# Substitutions in a minibinder against a DUF5615 family PIN-like protein

The target is a DUF5615 family PIN-like protein from Truepera sp.

Target sequence: MKFLTDEHIPPALLRGLLRERPKLDIAEVRKAGLVGKPDPLILERAAAEGRILITRDVSTMPDYAYARVKAGLPMPGVFIWRRKASIGEVLASLLLITAVSQEEEWDQQVIYVPLD

Starting binder, a minibinder of 90 residues: MSSKLKAALKFKKELRKFIDDLDEEDELVKNYALYDLVKVLIQSDLYDEFLSLSDEEKKEIVKEAVEEIREYVKEYREEIEDDDDDEEEQ

Here is the predicted structure of the unmutated complex.
Amino acid sequence: MKFLTDEHIPPALLRGLLRERPKLDIAEVRKAGLVGKPDPLILERAAAEGRILITRDVSTMPDYAYARVKAGLPMPGVFIWRRKASIGEVLASLLLITAVSQEEEWDQQVIYVPLD
Amino acid sequence: MSSKLKAALKFKKELRKFIDDLDEEDELVKNYALYDLVKVLIQSDLYDEFLSLSDEEKKEIVKEAVEEIREYVKEYREEIEDDDDDEEEQ
């Protein structure tokens, strides 16, 4: 399962994910030269690399993701960090998702983490 | 959503009740124990068998998982504190 994280995802989340699942392929907006780029460009890069986007942008990213789906464009999935959710709640939810789901289940999907 | 993930989420809700009844107040320990127990039971196809147990048997299994996880989470908590602005809040 391949991810792209936006620049607001705390490094401790990435370390927790990799500690439990060391073979996860996680790219970072921060390291890919995408800091400050518009949401559509971030979604395009995620799609081009077959990555599920993990983001704290609850305000505008969902609408851009849905617009890609409506247009028939590739969108491997978007996981939105729920406002006020702790790092422990999000980490546990992502670890469960990676352990019991397949990457293809998230194609064209926008979900909020932690899962209820 | 796959049937495994649906089962995992249903199971998470069932197990959360038993975890919240324990004397453990550390939410990171509780969340991690919940993840680990659900993962193990789903990957070994034992979740239906677990659901058929009595509440006392379920509680004992959850208690053992929480006890095992305390030491494991201690190391991760240090990582969070060392270089992060972990926001506890809600």

All structures and binding effects below are computed from models, not measured, and should be read as predictions.

## 1. K39L

Following K39L, predicted binding to the target is essentially unaltered, and the substitution is not carried forward. Position 39 lies on the binder's second helix, where the lysine rests against the target's A99. The leucine rests against the same alanine. Lysine's long carbon chain can cover a small nonpolar residue much as leucine does, which probably explains the near-equal result. The lysine makes no salt bridge in this model, so removing its charge costs no visible contact.

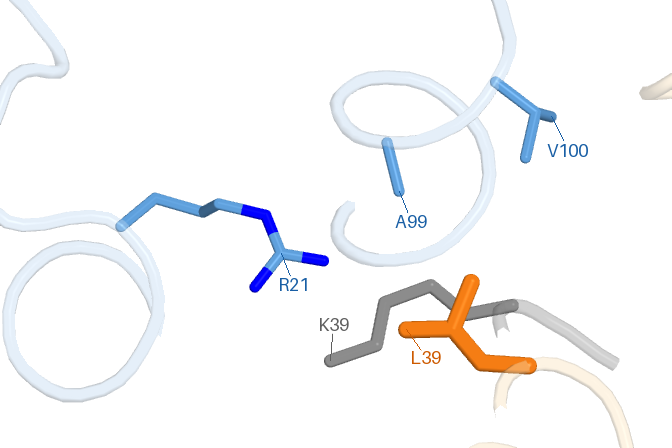
Close-up of K39L, with the old side chain in gray, the new one in orange and the target's residues, including A99 and V100, in blue. These views use one predicted model apiece and draw its polar contacts as dashes; the text goes by what most predictions agree on, which may be fewer bonds.

## 2. Y35L

In our computational screen, Y35L is predicted to weaken binding, so Y35 stays. This tyrosine, also on helix 2, packs against the target's A92, L95 and L96. The leucine keeps only A92. Nearby, the binder's Y32 loses its hydrogen bond to the target's E20 and moves onto A92, while N31 loses its packing on E89. L28 gains a contact with G88. The likely reason for the decline is size: leucine is smaller than tyrosine and covers less of this nonpolar patch.

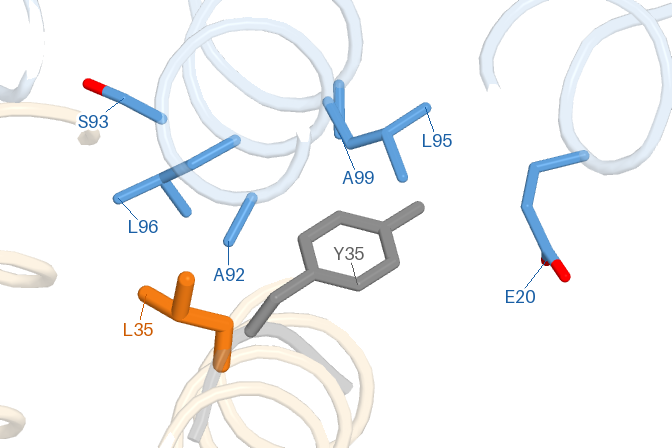
Close-up of Y35L beside the target's E20, A92, L95 and L96.

## 3. Y32E/D84V

There is reason to expect that Y32E/D84V makes binding to the target weaker; the prediction is a plain decline, and neither substitution is kept. Y32, on helix 2, packs on the target's E20 and hydrogen-bonds to it. E32 loses both interactions and only grazes L91 and A92. D84, in the loop after helix 4, has just a marginal contact with P10 and I87, and V84 has no steady one.

Elsewhere, K39 forms a salt bridge with E20 and Y72 packs on R19, but these gains do not rescue the design. A second negative charge near E20 is a plausible cause, though the two substitutions are not tested apart.

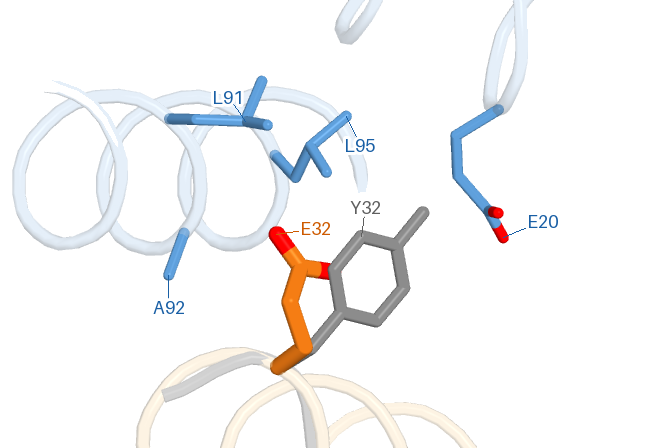
Close-up of Y32E beside the target's E20, L91, A92 and L95.

## 4. N31D/Y32F

N31D/Y32F, when placed in the best design so far, leaves predicted binding about where it was, and the design is not updated. Both positions are on helix 2. N31 packs on the target's G88 and E89; D31 still packs on E89 but brings a like charge close to it, and loses G88. Y32 gives up its hydrogen bond and packing at E20, and F32 packs on L91 instead.

The new nonpolar contact may offset the polar losses. Because the substitutions come together, a gain at one position could also be hiding a cost at the other.

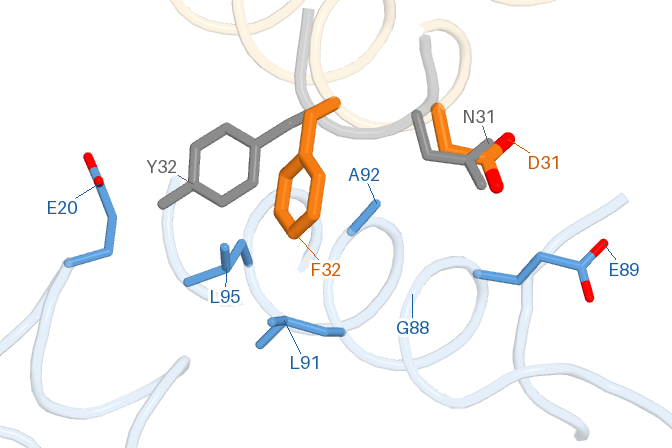
Close-up of N31D and Y32F beside the target's E20, G88, E89 and L91.

## 5. L5H

For the binder carrying L5H, the predicted association with the target is strongly disfavored relative to the best design so far, and L5 is retained. L5 sits on the first helix and packs against the target's V100, W106 and L115. With histidine there, the model no longer places the binder reliably, so its new contacts cannot be read. The probable difficulty is polarity: histidine is a poor replacement for leucine among these largely nonpolar neighbors.

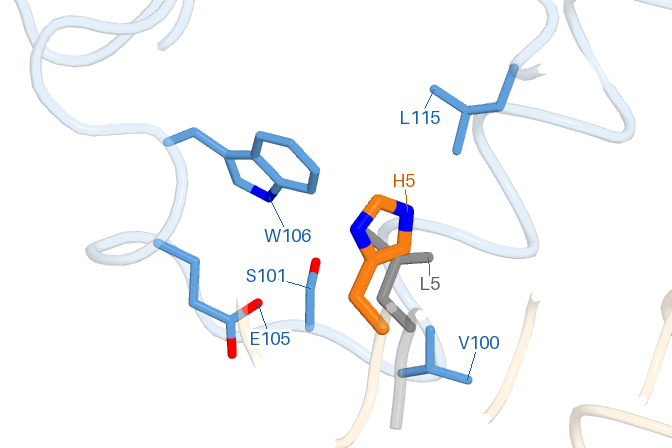
Close-up of L5H beside the target's V100, W106 and L115.

## 6. L5M

Predicted binding after L5M is stronger, and M5 is carried forward. At the same helix 1 position, the leucine's contacts with V100, W106 and L115 become methionine contacts with L96, I97, V100 and W106. The target's L115 is given up, but L96 and I97 are added. Methionine remains nonpolar while being longer and more flexible than leucine, which may let it reach more of this greasy surface. The contrast with histidine at this position fits a preference for nonpolar side chains.

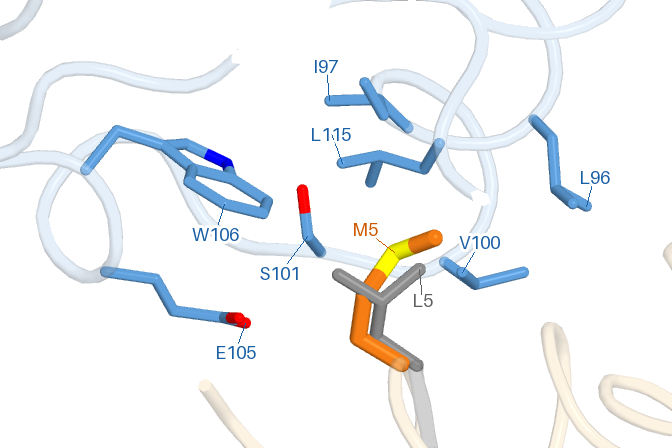
Close-up of L5M beside the target's L96, I97, V100, W106 and L115.

## 7. Y32M

Following Y32M, predicted binding to the target is enhanced, and M32 joins M5 in the best design so far. The helix 2 tyrosine has been packing on the target's E20 and L95, with a hydrogen bond to E20. The methionine drops E20 altogether and packs on A92 and L95. A nonpolar, flexible side chain seems well suited to these two residues, and the predicted gain suggests that the hydrogen bond to E20 is not essential here. That agrees with the neutral result for N31D/Y32F, which also loses it.

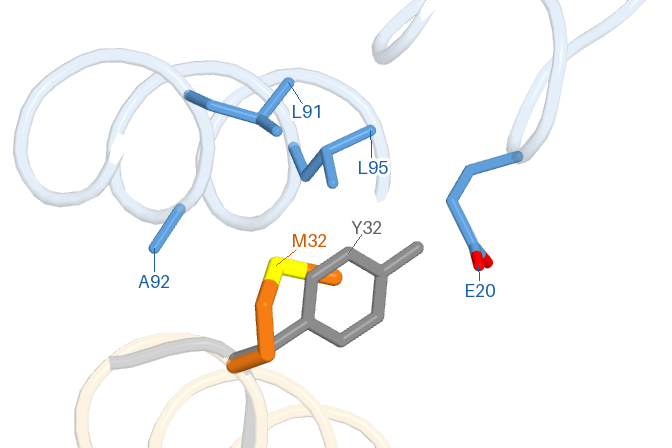
Close-up of Y32M beside the target's E20, A92 and L95.

## 8. M1H

In our computational screen, M1H is predicted to weaken binding by a large margin, so M1 remains. The first residue lies in the loop leading into helix 1, with its side chain against the target's W106. H1 still packs on that tryptophan, but the neighboring M5 loses its contact with L96. Histidine is more polar than methionine and may be less at home in this nonpolar corner. The contact changes are small, however, and do not fully account for so large a predicted loss.

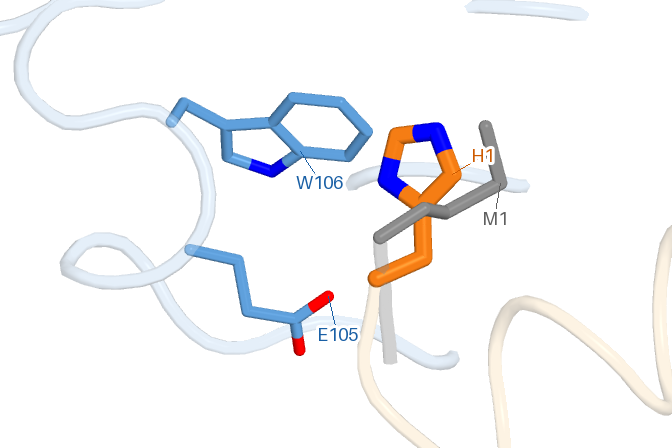
Close-up of M1H beside the target's E105 and W106.

## 9. K4R/Y35M

There is reason to expect that K4R/Y35M makes binding to the target much weaker, and neither substitution is carried forward. K4, on helix 1, packs on the target's V100, whereas R4 has only a slight contact there. On helix 2, M35 touches the same three residues as Y35: A92, L95 and L96.

The contact list therefore shows little reason for a large decline. One possibility is that the tyrosine's aromatic ring matters at position 35, since Y35L is also unfavorable, but K4R may be responsible for part or all of the loss.

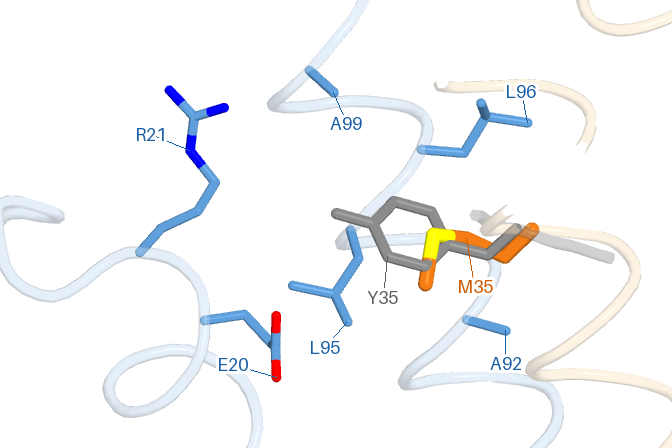
Close-up of Y35M beside the target's E20, A92, L95 and L96.

## 10. M32F

M32F, when placed in the best design so far, shifts predicted binding sharply in the unfavorable direction, and M32 is kept. The methionine on helix 2 packs on the target's A92 and L95; the phenylalanine packs on L91 and A92. One nonpolar contact is thus exchanged for another, so loss of greasy character cannot be the reason. Phenylalanine's rigid ring may fit this spot less easily than methionine's flexible chain, but the contacts alone do not explain the size of the effect.

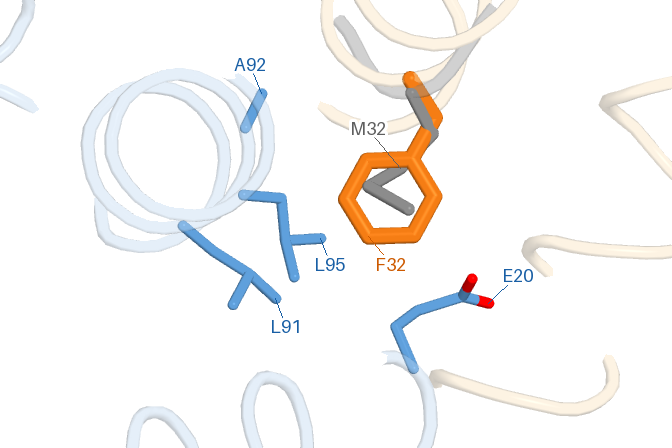
Close-up of M32F beside the target's L91, A92 and L95.

## 11. S2G

For the binder carrying S2G, the predicted association with the target is favored over the best design so far, and G2 is carried forward. S2, in the loop before helix 1, makes two hydrogen bonds to the target's E105, one through its backbone and one through its side chain. Glycine has no side chain to make the second, but the backbone bond remains.

Elsewhere, M5 gains packing on S101 and K12 forms a salt bridge with D116. The serine side chain appears dispensable, and these added contacts may contribute to the gain.

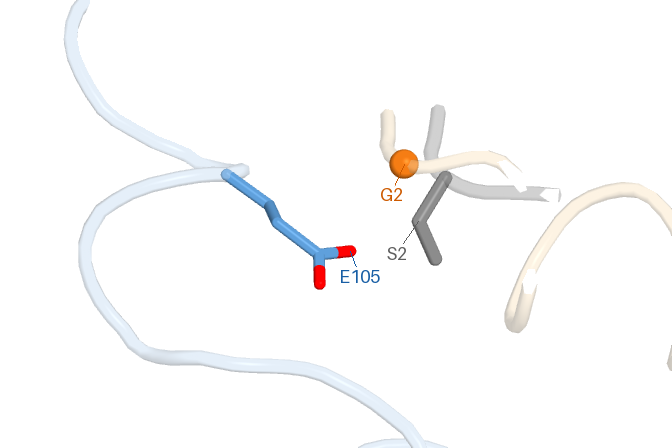
Close-up of S2G beside the target's E105.

## 12. K39M

Predicted binding after K39M is much weaker, and K39 stays. In the current design this helix 2 lysine packs on the target's L95, L96 and A99, while M39 only brushes L96 and A99. The binder also shifts on the target: K12 trades its salt bridge with D116 for a hydrogen bond to the backbone of L115, and N31 loses its hydrogen bond to E89 but packs on G88.

Reduced packing at position 39 may contribute. Loss of the lysine's charge is not a sufficient explanation, since K39L is nearly neutral in the starting design.

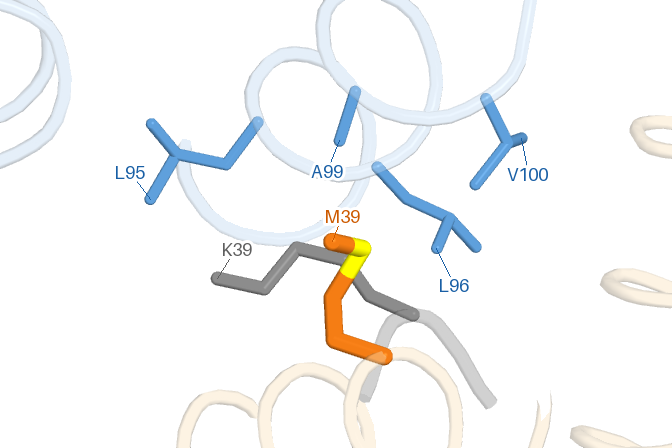
Close-up of K39M beside the target's L95, L96 and A99.

## 13. M32Y/E79Y

Following M32Y/E79Y, predicted binding to the target is greatly reduced, and both substitutions are dropped. On helix 2, M32 packs on the target's G88 and A92; Y32 instead packs on L95 and hydrogen-bonds to E20. On helix 4, E79 packs on A12 and forms salt bridges with R15 and R19, while Y79 barely meets any of the three.

The binder's position shifts as well. Replacing a negative side chain with a neutral one beside two arginines is a likely cost, but the share owed to each substitution remains unknown.

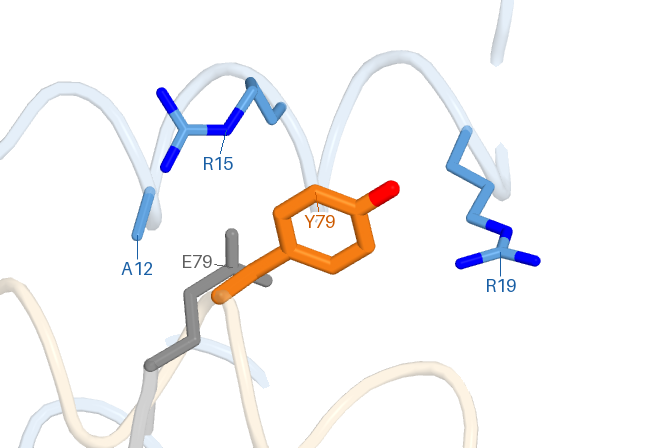
Close-up of E79Y beside the target's A12, R15 and R19.

## 14. V38I

In our computational screen, V38I is predicted to weaken binding, and V38 is retained. This helix 2 valine packs on the target's L96, and so does the isoleucine. The two side chains are both nonpolar and differ by a single carbon, but the binder settles in a shifted position. K12 loses its salt bridge with D116, N31 loses its hydrogen bond to E89, and M32 exchanges G88 for L91. The extra bulk may be hard to accommodate, although the contacts do not settle the question.

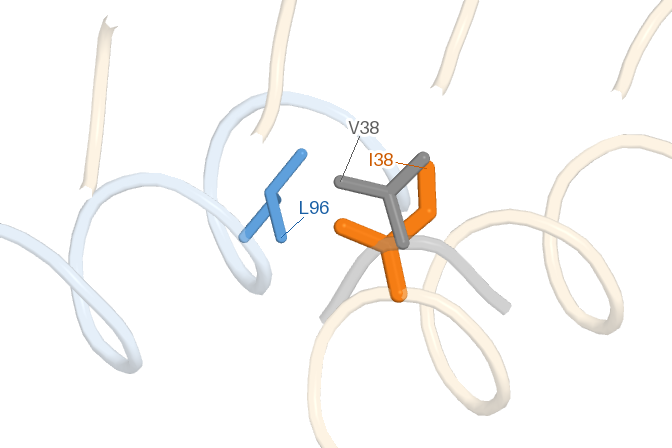
Close-up of V38I beside the target's L96.

## 15. Y72W/E79D

There is reason to expect that Y72W/E79D makes binding to the target stronger, and both substitutions are carried forward. On helix 4, Y72 hydrogen-bonds to the target's R19; W72 packs on R19 and hydrogen-bonds to E20. D79 keeps the salt bridge with R19 but loses the one with R15 and the packing on A12.

The binder shifts, and K12 again trades D116 for the backbone of L115. Tryptophan's broad aromatic surface against R19 may help, but neither substitution is isolated. A similar rearrangement accompanies K39M, so the shift itself does not determine the outcome.

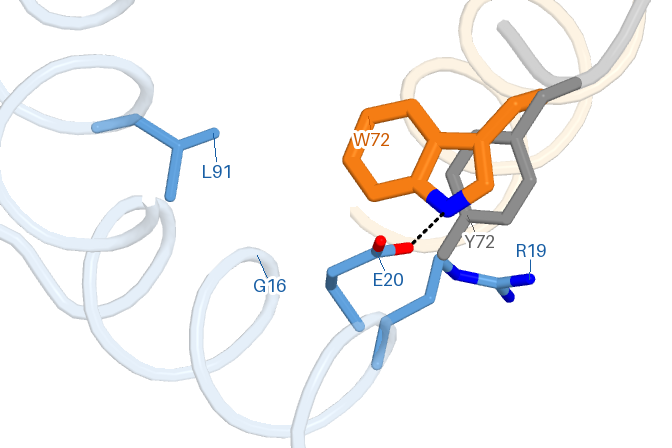
Close-up of Y72W beside the target's R19 and E20, with the old binder laid onto the new pose.

## 16. I80F/D85G

I80F/D85G, when placed in the best design so far, shifts predicted binding strongly in the unfavorable direction, and neither substitution is kept. I80, on helix 4, packs on the target's A12 and R15; F80 keeps A12 and exchanges R15 for I87. D85, in the following loop, packs on P11 and forms a salt bridge with R15, and G85 has no steady contact at all.

Losing the negative charge beside R15 is a probable cost. The larger ring at position 80 may also contribute, and the pair cannot be separated.

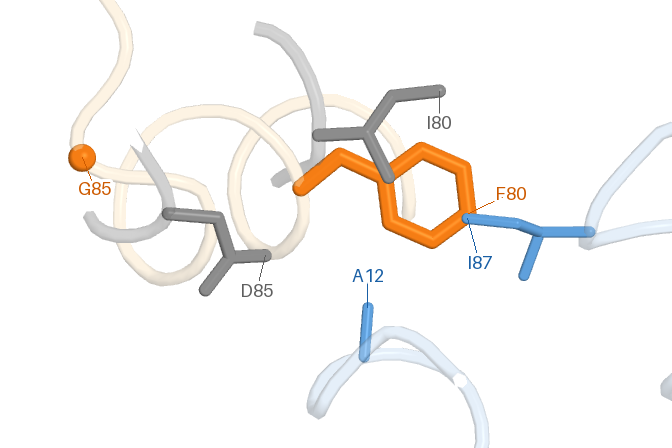
Close-up of I80F and D85G beside the target's A12 and I87, with the old binder laid onto the new pose.

## Final design

The best design carries S2G, L5M, Y32M, Y72W and E79D, and its predicted binding is far stronger than that of the starting design.

Final binder: MGSKMKAALKFKKELRKFIDDLDEEDELVKNMALYDLVKVLIQSDLYDEFLSLSDEEKKEIVKEAVEEIREWVKEYREDIEDDDDDEEEQ

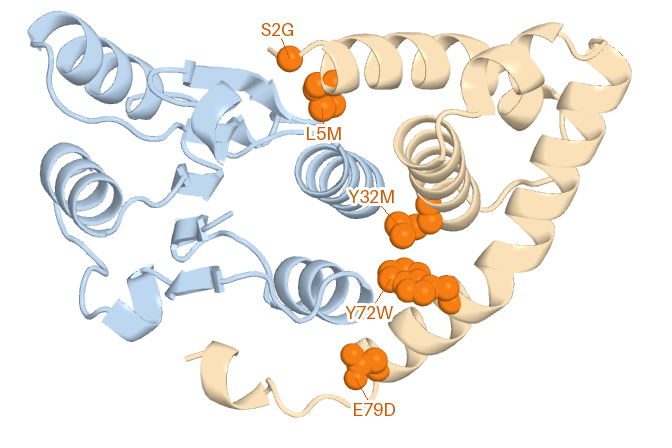
The whole final complex, with the target in pale blue, the binder in pale orange and the side chains that differ from the start as orange spheres.

## What this target wants from a binder

The predictions favor a nonpolar end to the binder, built from M1 and M5, against the target's L96, I97, V100 and W106. Position 5 favors methionine over leucine, and histidine is best avoided at both positions. At position 2, glycine suffices, with its backbone bonded to E105.

Helix 2 supplies the central contacts. Position 32 favors methionine near A92 and L95; phenylalanine in its place is unfavorable, and the tyrosine and glutamate results come with other substitutions. Tyrosine is the best choice tried at position 35, and valine is favored over isoleucine at 38. Lysine is the safest choice at 39, where leucine is neutral in the starting design and methionine is unfavorable in a later one.

Helix 4 and the loop after it face the target's R15 and R19, which call for negative side chains. In the final model, E75 and D79 pair with R19, and D85 pairs with R15. Tryptophan at 72 and aspartate at 79 are favored as a pair, while the losses with E79Y and D85G each come alongside another substitution. Near E20, a further negative charge on the binder is a risk.

Similar contacts can still accompany very different predictions, so a contact list is a guide to the next design, not a verdict on it.